Exploring a nanobody interface with a Neisseria YbjN protein

The target is a YbjN domain-containing protein from Neisseria: MKDVNSVNKIIKTFFEKKEWRFQEVKLKERNFYAFFIYFHKVESDDDNSWSIMLHIDEEGRFIQLLSILNTRELKFMEEKIKLFEFLFEINQKHKLIKCGYSNNKITYFVDVLVGDSLLTDEQLDRAFSAMLYNLNYSHENIKDYLE

The starting binder is a nanobody, numbered sequentially along its chain: EVQLVESGGGLVQPGGSLRLSCAASGRTSNIIVMAWFRQAPGQEREFVAGIVWIIGKTLYADSVRGRFTNSRDNSKNTLYLQMNSLRAEDTAVYYCAAQLLDLDTTTTLDEDDYYWGQGTLVTVSS

This is the structural model for those sequences.
Amino acid sequence: MKDVNSVNKIIKTFFEKKEWRFQEVKLKERNFYAFFIYFHKVESDDDNSWSIMLHIDEEGRFIQLLSILNTRELKFMEEKIKLFEFLFEINQKHKLIKCGYSNNKITYFVDVLVGDSLLTDEQLDRAFSAMLYNLNYSHENIKDYLE
Amino acid sequence: EVQLVESGGGLVQPGGSLRLSCAASGRTSNIIVMAWFRQAPGQEREFVAGIVWIIGKTLYADSVRGRFTNSRDNSKNTLYLQMNSLRAEDTAVYYCAAQLLDLDTTTTLDEDDYYWGQGTLVTVSS
Repeated sequence: MKDVNSVNKIIKTFFEKKEWRFQEVKLKERNFYAFFIYFHKVESDDDNSWSIMLHIDEEGRFIQLLSILNTRELKFMEEKIKLFEFLFEINQKHKLIKCGYSNNKITYFVDVLVGDSLLTDEQLDRAFSAMLYNLNYSHENIKDYLE
Repeated sequence: EVQLVESGGGLVQPGGSLRLSCAASGRTSNIIVMAWFRQAPGQEREFVAGIVWIIGKTLYADSVRGRFTNSRDNSKNTLYLQMNSLRAEDTAVYYCAAQLLDLDTTTTLDEDDYYWGQGTLVTVSS
């Protein structure tokens, strides 16, 4: 019988083995279990870091990584179109990642279906690699649109 | 070091509606959860509704699901609670609460780790 605590422990152990700093949030009465993780961007800039939330859902059967990049207000249609084309390319061509845009925010998702199987370090490695790659890819290519 | 200010409470008849607001100020960039709790006389404080700030996921107590709606103003750090179909049992002081990220600790945040507003009284009475 799968339970959220066993999946939570696997994930926590993974972060500890990686020596990543994280903040765990457990709201047991609300069935909400999450980790917040921060990474330095590929460039060595002390003020730039990626924030990733990992959320455990469906009693441990599903995991979602989420991250958000804030954009400046895009006043001109040609700017919006260029941004949308960039995000559409990611959705079409990049593996494991989905993104959308709303309210001056780009939201990135990586979903991991665990089901009744054992969550593996490889699944976690690939999920975080996909997220971090695409956050950096966006920083490199649409920096002028970001706050 | 976040300040939470509730407003919108009052007296309303059964079946009526109220909208509560909670304005957050201070270190708002670190907010990870905002929530409404309530406490009726002689009862323990109970969770009502919440939102996981970064993803916008709403969470509801079973007793209010379908009647209350949580929402936020994306340009402001303001949490709203729309309360419809109010019942006498909804009478309570309603508190806004927030959890803030603390990167200097590995301590797990749980239901006891909230900053609290002053509360706003909602009375549902005929």

All structures and binding effects described here are computed predictions, not measurements.

1. What happens when T105L puts a leucine into the binder's CDR3 loop? Predicted binding is reduced. The threonine only grazes target F22 and Q23, and the variant cannot be placed reliably on the target, so the contacts leave the loss unexplained.

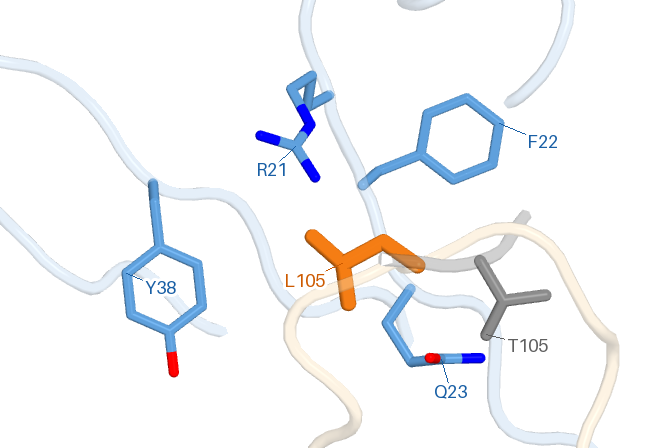
T105L, overlaid on the parent's pose, with the old side chain gray, the new one orange and target R21, F22, Q23 and Y38 blue. These views use one predicted model apiece and draw its polar contacts as dashes; a bond that most other predictions lack is treated as absent in the text.

2. How does E111Y, an aromatic ring in place of a CDR3 acid, fare? It comes out behind in the prediction. The glutamate rests against target L27 and hydrogen-bonds to the backbone of K28 and E29, despite the nearby negative charge of E29. The variant has no dependable pose, perhaps because tyrosine cannot reproduce those bonds.

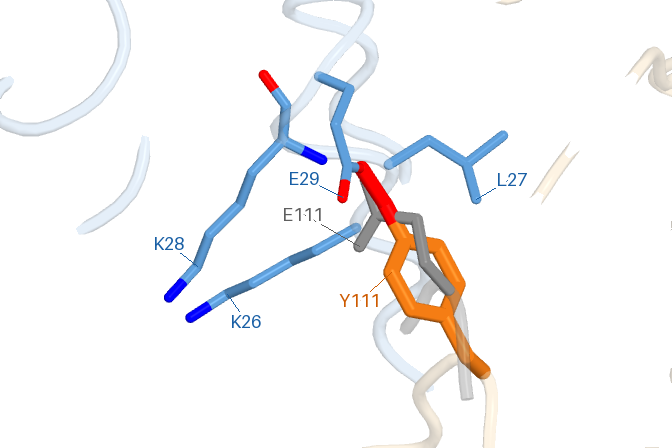
E111Y beside target K26, L27, K28 and E29.

3. Does removing another CDR3 charge with D102T matter? Predicted binding is essentially unchanged, and the parent stays. The aspartate skims target Q23, whereas threonine hydrogen-bonds to it through both backbone and side chain. Binder L103 and D104 also gain backbone bonds to that glutamine, but binder K57 loses its bond to target H55. Extra hydrogen bonds need not add up to a net gain.

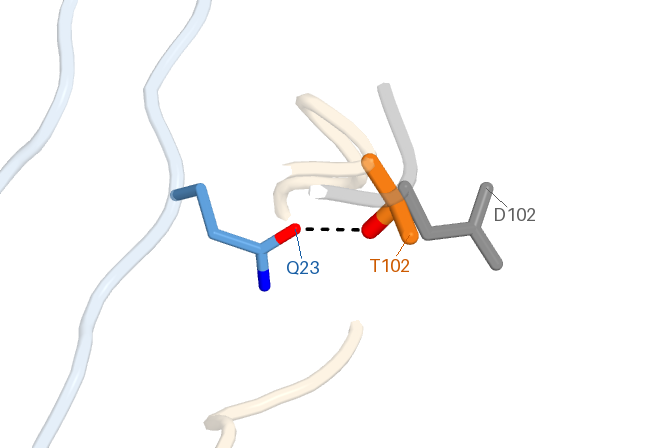
D102T beside target Q23.

4. And what of a hydrocarbon side chain at the same position, D102I? Computed binding goes down. The light touch on target Q23 gives way to an uncertain pose. Since uncharged threonine is tolerated, the cost may come from lost polarity or added bulk.

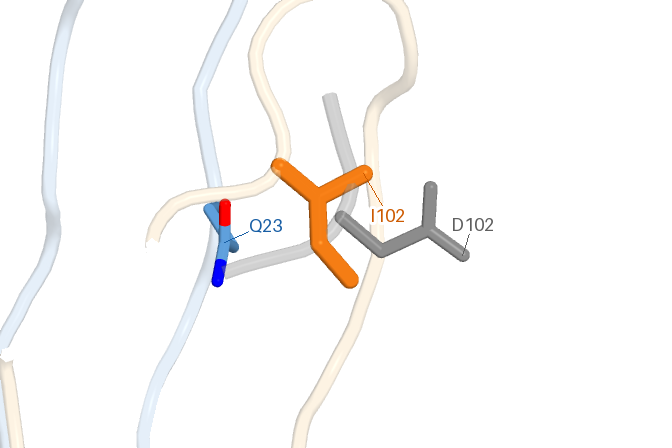
D102I with target Q23.

5. What does K57M do in CDR2? Predicted affinity is much higher, and this variant becomes the parent. Lysine lies against target H55 and hydrogen-bonds to it. Methionine gives up the bond but nestles among target F32, M53 and H55, while contact with target F36 is gained by binder V52 and lost by binder I32. This largely hydrophobic patch probably suits a flexible, neutral chain better than a charge, which is costly to take out of water.

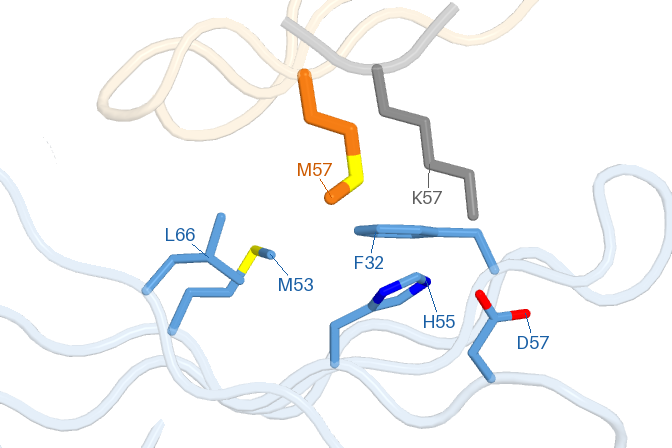
K57M among target F32, M53, H55, D57 and L66.

6. Can leucine stand in for a CDR3 threonine in T107L? The variant is predicted to bind far more weakly. T107 makes a backbone hydrogen bond to target Q23, and no reliable pose emerges after the replacement. Leucine has the same backbone atoms, so its side chain may be disturbing the loop shape that presents them.

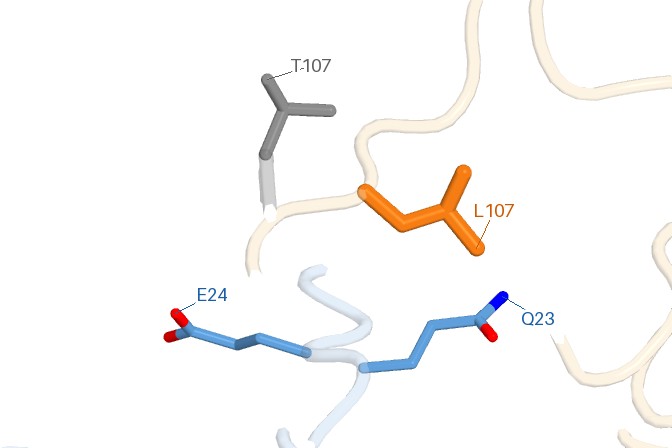
T107L near target Q23 and E24.

7. Is one extra carbon in CDR1, V33I, enough to make a difference? Predicted binding is improved, and the replacement is carried forward. Valine has no lasting contact with the target, while isoleucine just reaches target V25, L27 and F32. Neighbouring binder I32 also regains target F36. The longer side chain plausibly fills a little space beside these hydrophobic residues.

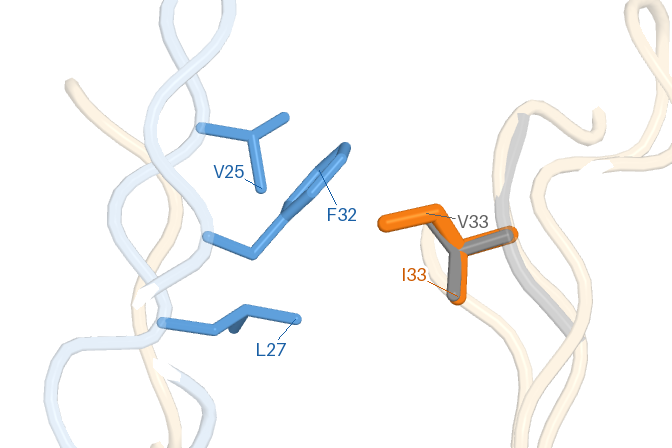
V33I facing target V25, L27 and F32.

8. What follows from neutralizing a CDR3 aspartate with D110T? Computed binding stays about level, so the parent is retained. Either residue only brushes target K26 and L27, suggesting that this charge contributes little. Elsewhere, binder M57 shifts its packing from target F32 toward M53.

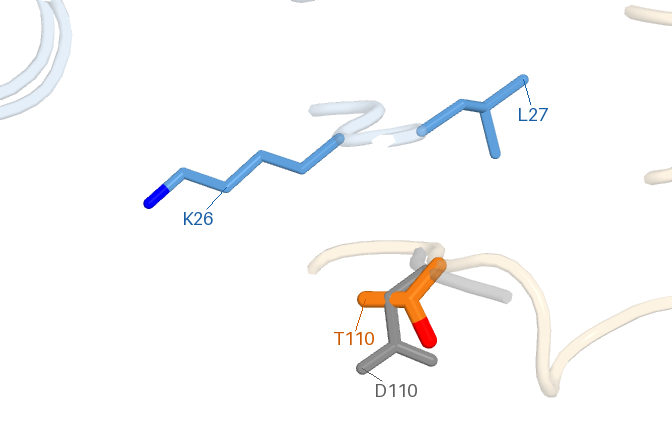
D110T alongside target K26 and L27.

9. How does CDR3 respond to L109N, a polar side chain of similar size? Predicted affinity is far lower. Leucine presses against target Q23 and V25 while its backbone pairs with that of E24 and K26 on the same strand. With asparagine the complex cannot be modelled with confidence, possibly because an amide is a poor substitute for that hydrophobic packing.

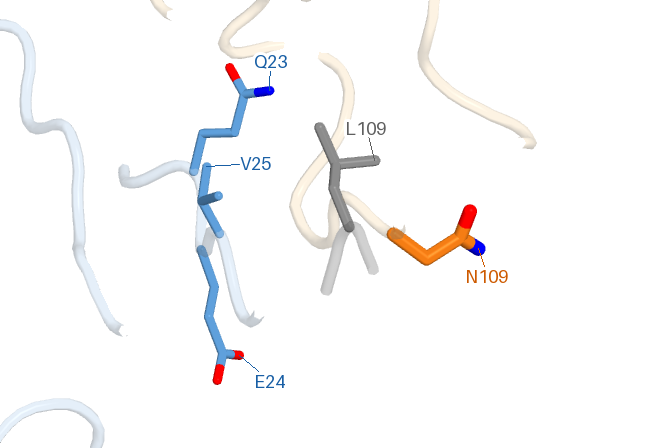
L109N by target Q23, E24 and V25.

10. What if I54D brings an acid into CDR2? It comes out ahead in the prediction and joins the parent. Isoleucine leans on target F36, whereas aspartate makes a backbone hydrogen bond to target K105. Binder V52 and M57 also pick up packing with target M53, and binder I33 with target V25. The gain may reflect the new bond, closer seating of these other residues, or both.

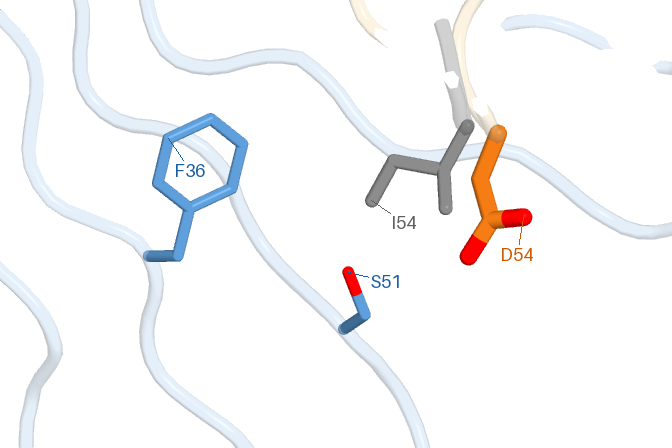
I54D with target F36 and S51.

11. Does D110T behave differently in this updated parent? Predicted binding is again about unchanged, and the replacement is left out. Both side chains still make only glancing contact with target K26 and L27.

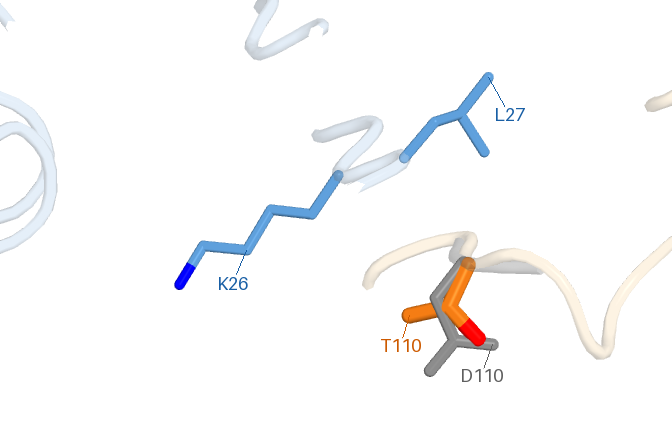
D110T next to target K26 and L27.

12. What comes of E111I, which removes a negative charge from CDR3? Computed binding goes down sharply. Glutamate lies against target L27 and E29 and bonds to the backbone of K28 and E29, but isoleucine holds no steady contact. New interactions elsewhere, including a salt bridge from binder D62 to target R30, do not compensate. The glutamate's contacts appear to outweigh any repulsion from target E29.

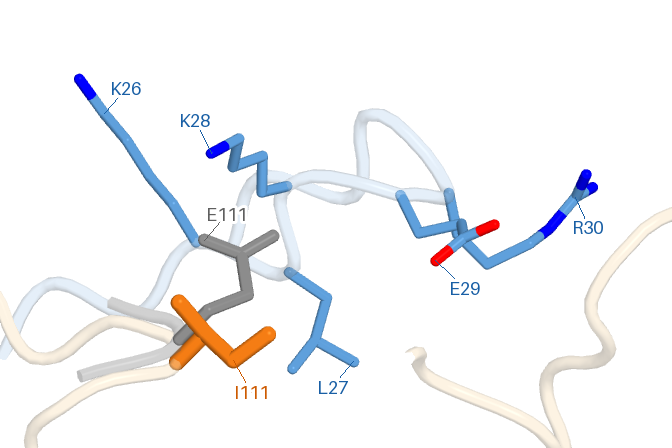
E111I near target K26 through R30.

13. How much does an aromatic ring matter in Y114L, near the end of CDR3? Predicted binding is greatly reduced. Tyrosine only grazes target L27, and leucine loses even that, although binder I33 gains contact with target F36. These changes do not explain so large a drop; the ring might support the loop's own fold.

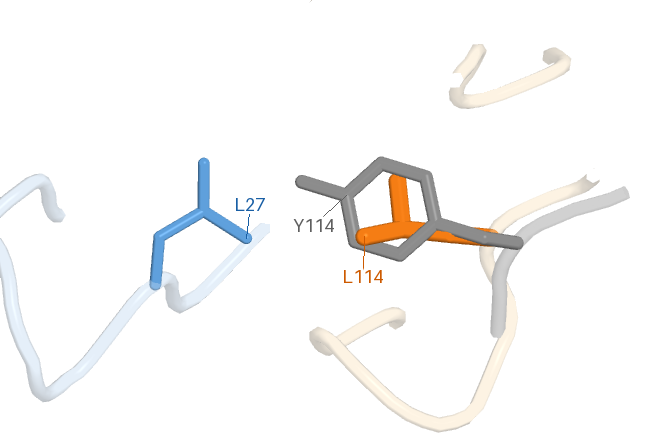
Y114L with target L27.

14. What happens when L109A trims a side chain to a methyl group? The variant falls far behind in the prediction. Backbone pairing with target E24 and K26 survives, but packing on Q23 and V25 disappears. Binder T107 also loses its backbone bond to target Q23, while binder L100 gains one. Together with L109N, this suggests that the pairing needs support from a sizeable hydrophobic side chain.

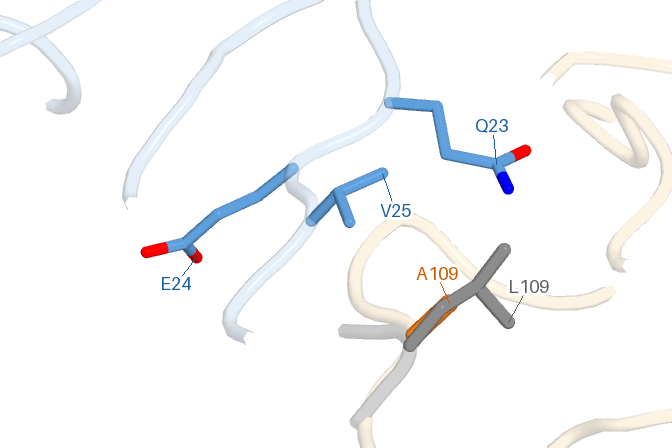
L109A beside target Q23, E24 and V25.

15. Does leucine, branched differently from isoleucine, suit the site in E111L? Predicted affinity is much lower than the parent's. No trustworthy pose is available, but leucine's side chain cannot make the glutamate's hydrogen bonds to the backbone of target K28 and E29, a likely reason for the loss.

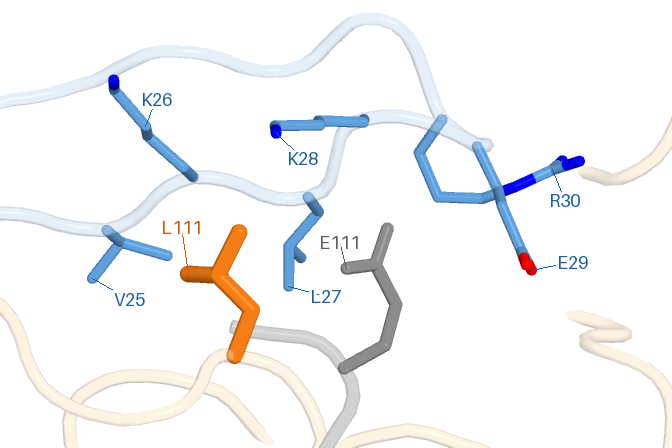
E111L, overlaid on the parent's pose, with target V25 through R30.

16. How does E111Y fare now that the parent has changed? It is predicted to bind much more weakly. Tyrosine keeps the packing against target L27 and E29 but lacks the bonds to the target backbone. Read with the isoleucine and leucine variants, this implies that covering the surface is no substitute for the glutamate's hydrogen bonds.

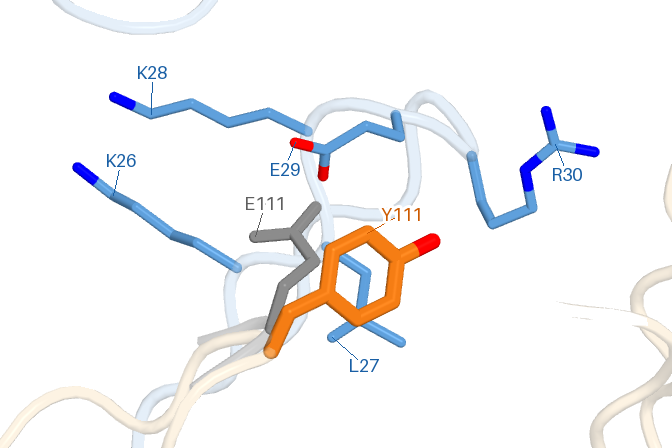
E111Y alongside target K26 through R30.

17. What does a larger side chain bring to CDR3 in T108Y? Computed binding goes down. Threonine hydrogen-bonds to target E24 and sits against E24 and K26, whereas tyrosine lies along K26, L27 and K28. Binder D54 and D104 gain contacts, while binder F47, V52 and M57 lose some. Both the missing bond and this wider rearrangement may contribute.

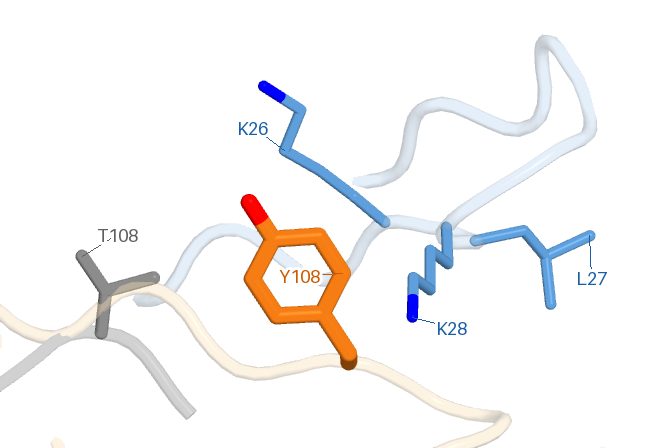
T108Y, with the parent overlaid on the variant's pose, near target K26, L27 and K28.

18. What is the effect of a longer, unbranched chain in CDR1, I32M? Predicted binding is strongly reduced. Isoleucine lightly touches target Q23, V25, F36 and Y38. Methionine settles more fully onto Q23 and F36, but binder I33 loses its packing on target V25, and binder L103 on target Q23. It may be making its own contacts at the expense of others.

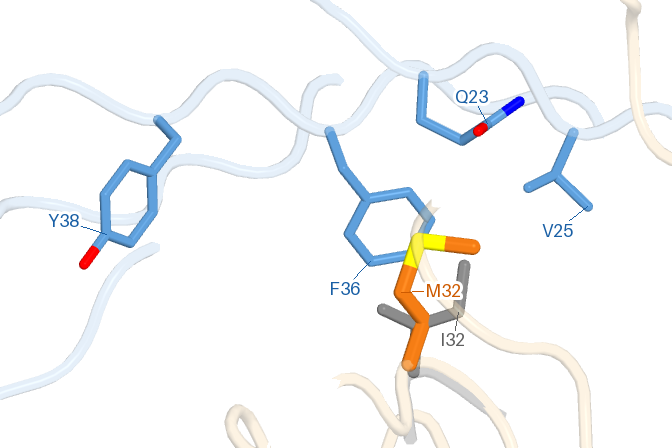
I32M among target Q23, V25, F36 and Y38.

The best design carries V33I, I54D and K57M, and is predicted to bind far more tightly than the starting nanobody: EVQLVESGGGLVQPGGSLRLSCAASGRTSNIIIMAWFRQAPGQEREFVAGIVWDIGMTLYADSVRGRFTNSRDNSKNTLYLQMNSLRAEDTAVYYCAAQLLDLDTTTTLDEDDYYWGQGTLVTVSS

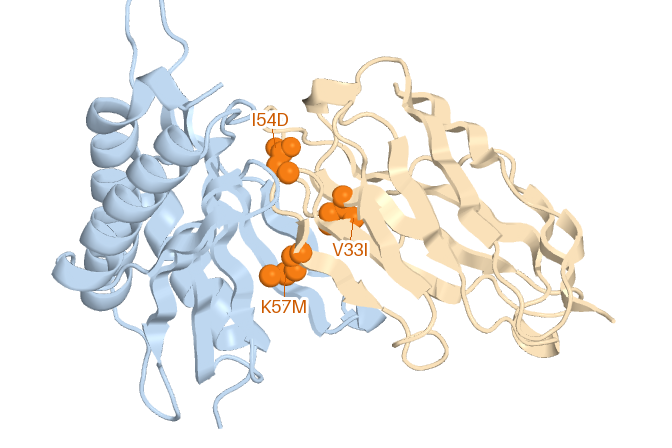
The final complex, with the target pale blue, the binder pale orange and the side chains changed by V33I, I54D and K57M as orange spheres.

The predictions favor a binder whose CDR3 follows the target from R21 to E29. On the binder, that means a bulky hydrophobic L109 over the backbone pairing, small polar threonines at 107 and 108, and a glutamate at 111 to accept hydrogen bonds from the target backbone. Binder D104 adds a salt bridge to target R21, though no trial tests it.

In CDR2, the predictions favor neutral methionine at 57, which joins binder V52 and I55 on the patch around target F32, M53 and L66, and aspartate over isoleucine at 54. In CDR1, they favor isoleucine at both 32 and 33.

Binder positions 102 and 110 accept threonine without predicted benefit. The changes to avoid are shrinking L109 or making it polar, trading E111 for a hydrophobic or aromatic residue, putting bulkier, greasier side chains at 102, 105, 107 or 108, and assuming that residues with little target contact, such as I32 and Y114, are free to replace.